Side-chain swaps in a minibinder against ribosomal protein uS7

The target was small ribosomal subunit protein uS7 from Bacteria candidate phyla, possibly a single domain of it.

Target sequence: MKKSIYLAVTNESNIADLRIKLVNHVMRQGKKSIAQCIVNDAFSMIEKKHGKNAEEVFRRALDQVFPRLEVSSRRVGGANYQIPKEISPRRRVFLGMKWLLDAARSRKGKPMAARLADEIIAAANNEGAAVKKKEDIHKMAEANRAFAHFARF

Starting binder: DSLLESQRYFDAASERMTARPGVDAEALRAAFAEVNAAKQRLLHQIFFGGGSERSRRRLERARREYDEALQRLIEVMERNGFDARAPREVLNR

Computed backbone of the complex, before any changes:
Amino acid sequence: MKKSIYLAVTNESNIADLRIKLVNHVMRQGKKSIAQCIVNDAFSMIEKKHGKNAEEVFRRALDQVFPRLEVSSRRVGGANYQIPKEISPRRRVFLGMKWLLDAARSRKGKPMAARLADEIIAAANNEGAAVKKKEDIHKMAEANRAFAHFARF
Amino acid sequence: DSLLESQRYFDAASERMTARPGVDAEALRAAFAEVNAAKQRLLHQIFFGGGSERSRRRLERARREYDEALQRLIEVMERNGFDARAPREVLNR
């Protein structure tokens, strides 16, 4: 089976599209101009703090956050869960953006633009809550390898 | 190995163990189903839970429920003469 979750490299047009998707994820109640300001301010903060191209830092952050493993679930009797069985490129981007935003929003004591900048920088360095969520999936997959022993029955 | 592949081993074991003569098939079936249900709730919290303190508490609760389901599966398997090494290793991770 082909690995559907690996995304290694983005080009500059891909990055522009991903930045637009980030704005859409930040947007609330249709207020796109406010979301655009938040993202622009966050990118300015990244450049100011680290002297780096913010889009390059963002690209590295996304590479670290996007899920790498195929994850699936199935319908459970009395409870219905709908999580991706096969991760399309669109769904992988959605989850990565969601995890990045959720992590940024959970930070305290700063305006949203600063929280977003901090989380992007952390993720680019393979740190932060968004990357930790991806790591939780990997840890669960690793632990569940023990069920291969059931093949002996 | 993916979570999908480990799930296939898990489901196949449930089928084989419950088909064995002399076992408490209902208890085994229920224990396997409980682990499946708890695992799906945990995966949901990992994938779709937010970053808030309340969401972290929900994730912790889902982890505890999964561990408890594994413990009960271990007990039922051992009562029926099966080696419970696999769920015990998962629990201890």

Every structure here was computed, and every gain, loss or lack of change is a prediction, not a measurement.

The first variant combined the binder swaps Arg41→Ile, Arg63→Leu and Arg93→Gln, and gave a large predicted loss. Arg63, on the binder's third helix, had formed a salt bridge with the target's Asp136, which leucine cannot do. Arg93 had rested against the target's Ala143, while Arg41 had no lasting partner. The variant could not be placed reliably, so the broken bridge was only a plausible cause.

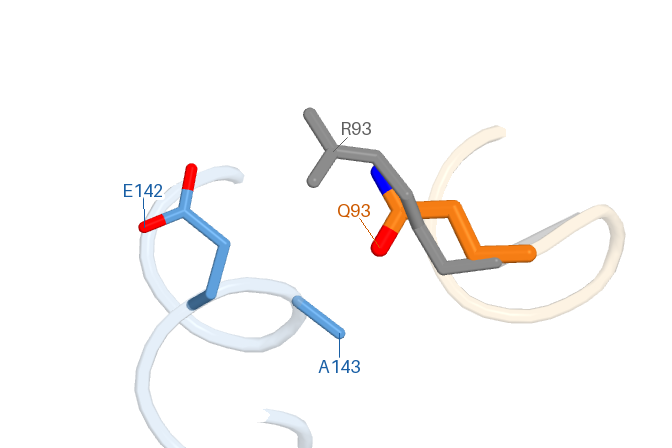
Arg93→Gln near the target's Glu142 and Ala143, overlaid on the earlier pose, with the old side chain gray, the new one orange and target residues blue. In every panel, a dashed line is a polar contact in that particular model; a bond that most other predictions lack is treated as absent in the text.

With Ala13→Leu and Leu42→Glu, predicted binding was sharply reduced. Ala13, on the first helix, had touched the target's Phe150, and Leu42, on the second, its Met140. No dependable pose emerged. Leucine may have crowded the ring, or glutamate may have brought a charge against the nonpolar methionine.

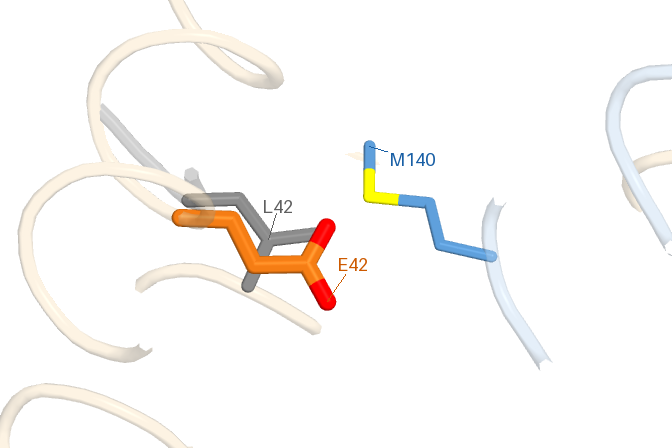
Leu42→Glu beside the target's Met140, overlaid on the earlier pose.

Leu4→Phe, Phe48→Asp and Arg63→Gln also produced a large predicted loss and an uncertain placement. Leu4 had made no consistent contact, and Phe48 only grazed the target's Gln82. The clearest casualty was again the salt bridge to the target's Asp136, although its share could not be separated.

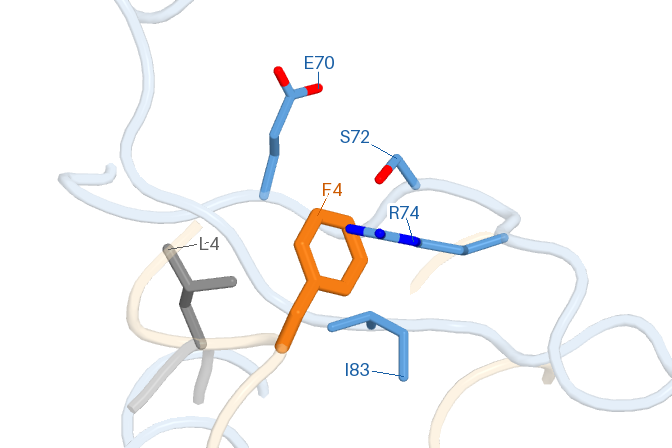
Leu4→Phe with the target's Glu70, Ser72, Arg74 and Ile83.

Tyr9→Thr with Phe48→Arg brought a predicted gain. The smaller threonine kept tyrosine's contacts with the target's Ala148 and Ala151 and added Phe150, while Arg48 found no stable partner. The binder's Ser2 and Asp11 gained hydrogen bonds to the target's Arg145 and Tyr81, respectively, so the first helix may have settled more snugly. This variant became the current lead.

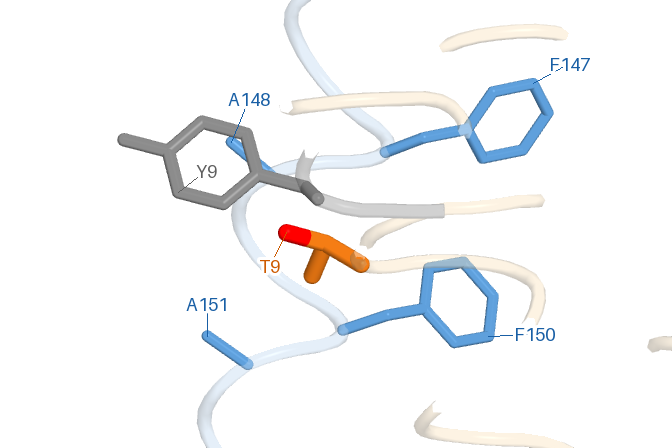
Tyr9→Thr among the target's Phe147, Ala148, Phe150 and Ala151.

Adding Gln40→Met and Ile46→Lys greatly reduced predicted binding and left no trustworthy pose. Both sat on the second helix. Gln40 had donated a hydrogen bond to the backbone of the target's Gln82, which methionine cannot replace. Ile46 had lain against the target's Asp136 and Ile137, where a flexible, charged lysine probably fitted less well.

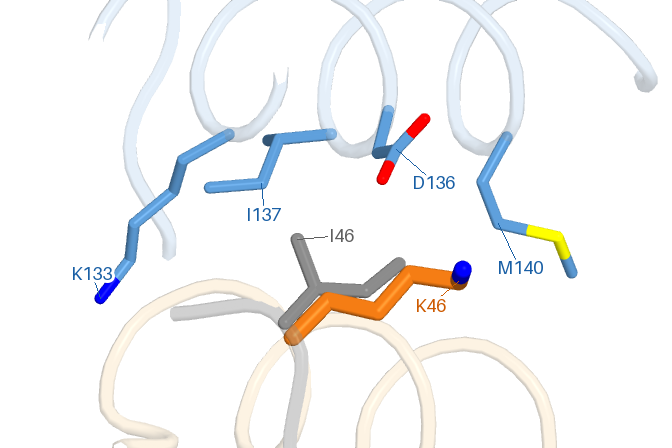
Ile46→Lys near the target's Lys133, Asp136, Ile137 and Met140.

For Leu4→Arg with Asp11→Glu, the result was a steep predicted loss, without a reliable structure. In the current lead, Leu4 leaned on the target's Arg74 and Asp11 hydrogen-bonded to its Tyr81. A second arginine could have been repelled, and the longer glutamate could have overshot the tyrosine.

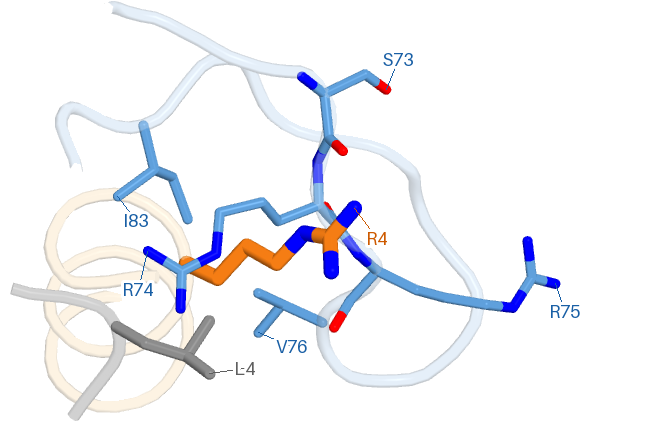
Leu4→Arg near the target's Arg74, Val76 and Ile83, overlaid on the earlier pose.

Predicted binding fell heavily with Asp1→Ser and Asp11→His, and the binder's position became uncertain. The terminal Asp1 had formed a salt bridge with the target's Arg74, and Asp11 had bonded to its Tyr81. Removing both carboxylates may have loosened this end of the first helix.

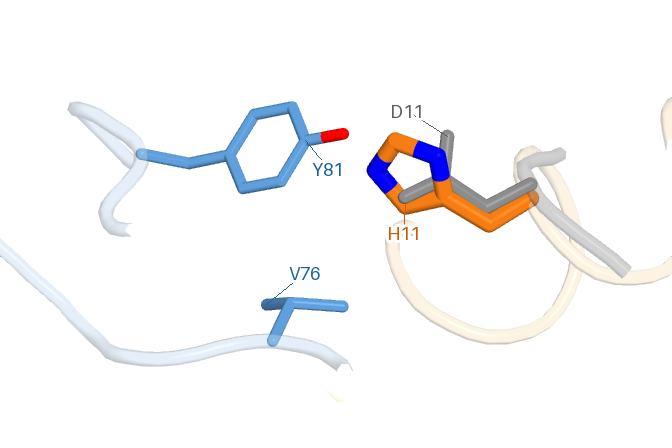
Asp11→His beside the target's Val76 and Tyr81, overlaid on the earlier pose.

Gln7→Arg and Arg63→Phe led to a large predicted loss, again with no credible pose. Gln7 had nestled among the target's Val76, Tyr81 and Ile83, a largely nonpolar patch that may have resisted a long cation. Arg63 only brushed the target's Asp136 in the current lead, so a broken salt bridge was a weak explanation here.

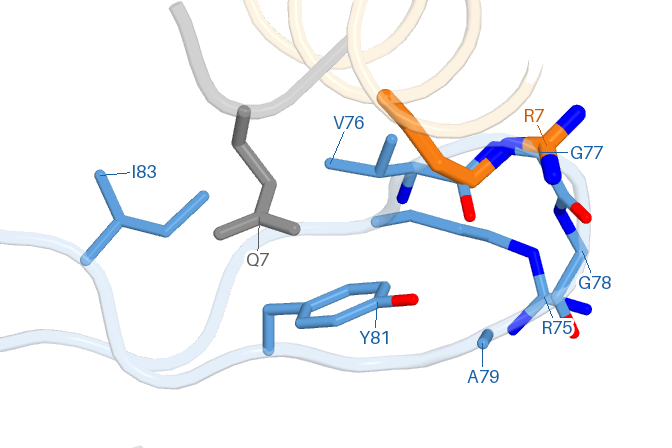
Gln7→Arg near the target's Val76, Tyr81 and Ile83, overlaid on the earlier pose.

Arg16→Glu together with Lys39→Gln improved predicted binding. Arg16 had hydrogen-bonded to the backbone of the target's C-terminal residues, whereas Glu16 simply lay against the target's Phe150. Gln39 kept lysine's contact with the target's Met140 and added a hydrogen bond to its Asn144. The pose shifted, bringing the binder's Ser6 to that same asparagine and separating its Asp1 and Leu4 from the target's Arg74. The new seating may have mattered more than any single bond, and the variant became the current lead.

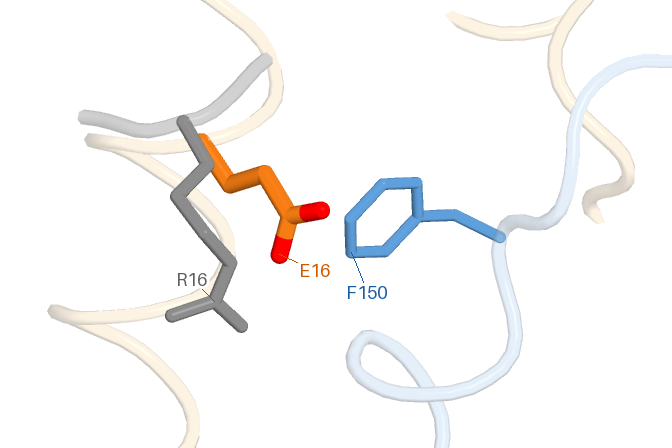
Arg16→Glu beside the target's Phe150, with the old binder overlaid on the new pose.

A large predicted loss followed Phe10→His and Asp83→Leu. Phe10 had packed against the target's Asn144 and Phe147, which the smaller, more polar histidine hardly reached. Leu83, in a binder loop, touched the target's Phe150 where aspartate had touched Phe153. The pose moved, and the binder's Leu3 and Ser6 left the target's Ala141, suggesting that the first helix had lost an anchor.

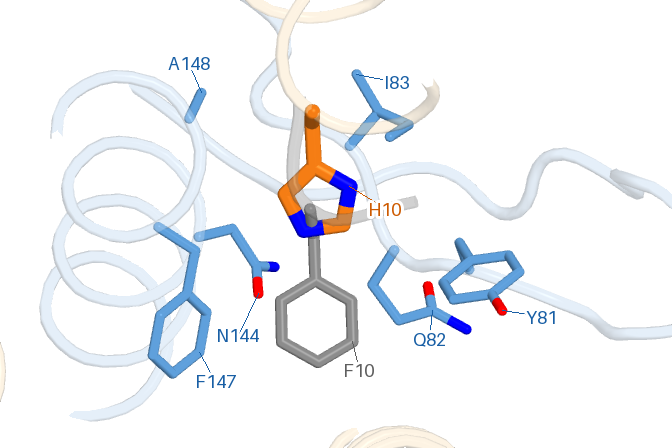
Phe10→His near the target's Tyr81, Asn144 and Phe147, with the old binder overlaid on the new pose.

Gln39→Lys with Ala86→Arg left predicted binding essentially unchanged, and the current lead was retained. The restored lysine both touched the target's Met140 and hydrogen-bonded to its Asn144, so that bond did not require glutamine. On the fourth helix, Arg86 met the target's Ala146 just as alanine had.

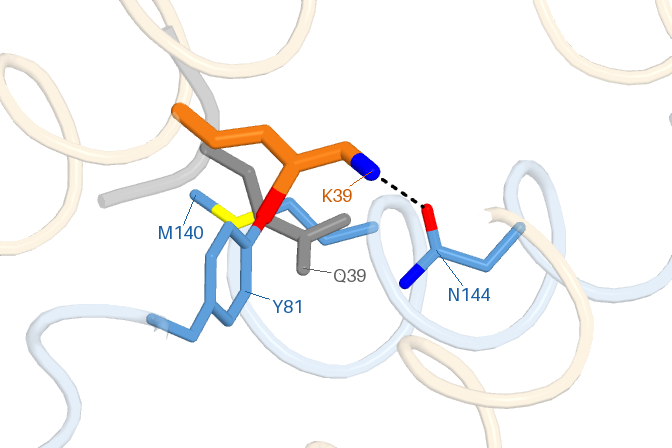
Gln39→Lys with the target's Tyr81, Met140 and Asn144.

Glu16→Asp and Phe82→Tyr made little difference to predicted binding and were not kept. Asp16 exchanged contact with the target's Phe150 for a salt bridge and backbone hydrogen bond to its Arg152, while Tyr82 preserved the ring's contact with the target's Phe150. An exposed ion pair competes with water, which may explain the absence of a benefit.

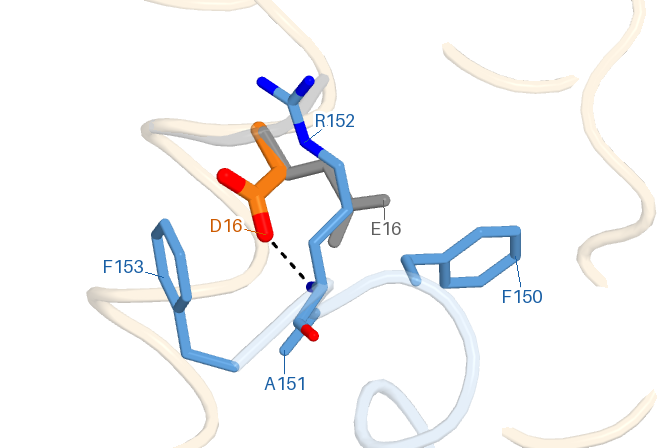
Glu16→Asp alongside the target's Phe150, Ala151, Arg152 and Phe153.

The combination of Leu4→Tyr, Leu73→Ile and Ile74→Ala was also neutral in the prediction, leaving the current lead in place. Tyr4 extended leucine's contact with the target's Pro84 to Ile83. On the third helix, Ile73 still met the target's Phe147, but Ala74 no longer did. Small changes in packing may have offset one another.

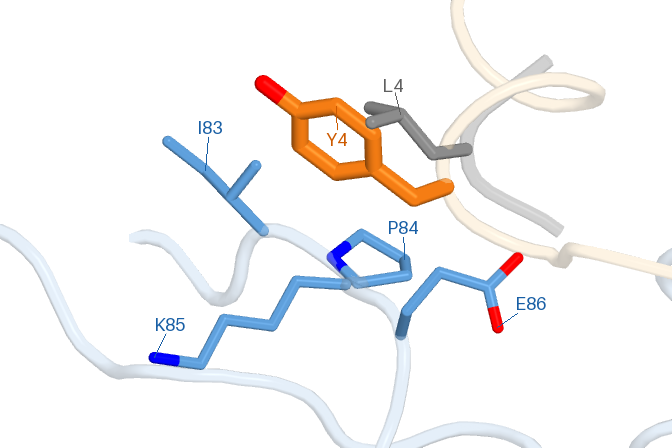
Leu4→Tyr next to the target's Ile83 and Pro84.

With Gln39→Val and Pro87→Lys, predicted binding was severely reduced. The binder adopted a different pose. Valine, whose side chain cannot hydrogen-bond, lay against the target's Phe147 instead of Met140 and Asn144. Lys87 met the target's His149 and Phe150, whereas proline had covered Ala146 and Phe147. Either swap could have upset the original fit.

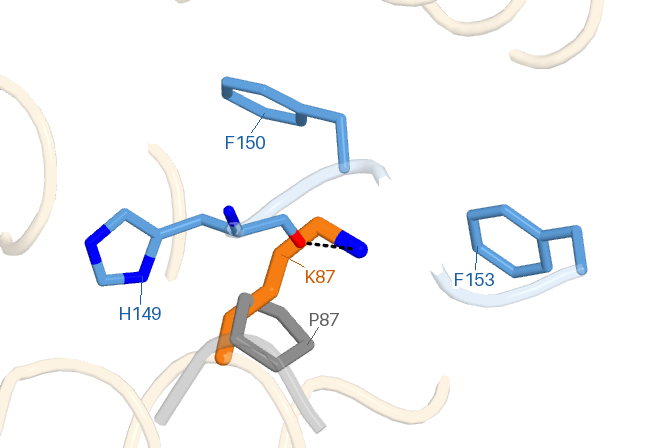
Pro87→Lys near the target's His149, Phe150 and Phe153, with the old binder overlaid on the new pose.

Arg48→Tyr, Arg56→Gln and Tyr66→Phe yielded a predicted gain. Arg48 had stood close to the target's like-charged Arg91. Tyrosine removed that pairing, packed against the target's Val71 and hydrogen-bonded to its backbone. Gln56 made fuller contact with the target's Ser106, and Phe66 added the target's Lys139 to the existing contact with Met140. Each change could have helped, and all were carried forward as the current lead.

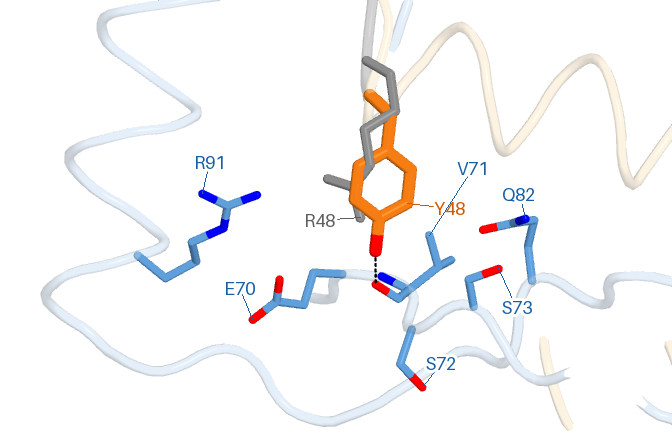
Arg48→Tyr with the target's Val71, Gln82 and Arg91.

Leu3→Gln, Met17→Leu and Pro87→Lys reduced predicted binding and were set aside. Leu3 had touched the target's Pro84 and Ala141, but the polar glutamine met Lys85 instead. Leu17 kept the contact with the target's Phe150, while Lys87 held the target's Phe147 and lost Ala146. The pose shifted and the binder's Ser6 lost its bond to the target's Asn144, consistent with a less secure first helix.

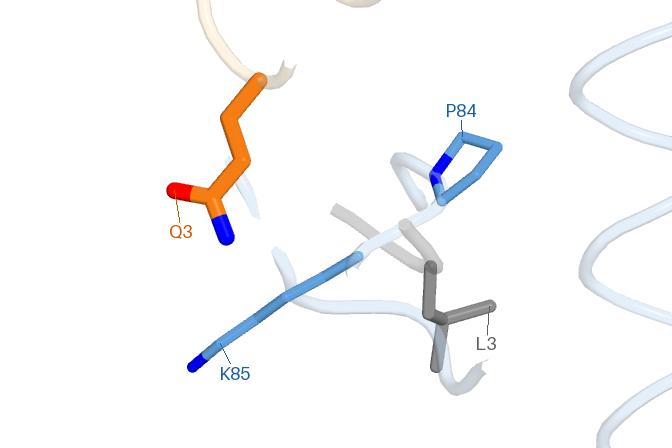
Leu3→Gln near the target's Pro84 and Lys85, with the old binder overlaid on the new pose.

The best design overall thus carried Tyr9→Thr, Arg16→Glu, Lys39→Gln, Phe48→Tyr, Arg56→Gln and Tyr66→Phe. It showed a large predicted gain over the start, with a confidently modelled interface.

Final binder: DSLLESQRTFDAASEEMTARPGVDAEALRAAFAEVNAAQQRLLHQIFYGGGSERSQRRLERARREFDEALQRLIEVMERNGFDARAPREVLNR

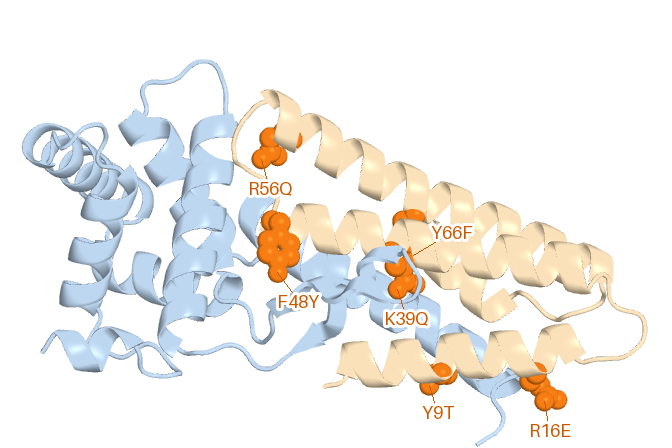
The final complex, with the target pale blue, the binder pale orange and side chains that differ from the start as orange spheres.

The predictions favored nonpolar coverage of the target's C-terminal helix, although no swap was tested alone. The binder's Phe10, Ala13, Met17, Phe32, Met77 and Pro87 gathered around the target's Phe147 and Phe150, and its Leu42, Leu43 and Phe66 covered the target's Met140. The binder's Ile46 and Phe47 met the target's Trp99 and Ile137, with Tyr48 reaching the target's Val71.

Among polar groups, the predictions favored hydrogen-bonding side chains at binder positions 6 and 39 for the target's Asn144, glutamine at 40 for the backbone of its Gln82, and arginine at 63 for its Asp136. A compact threonine at 9 and an acid at 16 suited the target's C-terminal end. They disfavored variants that put polar or charged groups in place of the binder's Leu3, Phe10, Leu42, Ile46 or Pro87, enlarged Ala13, or replaced Gln7, Asp11 or Arg63.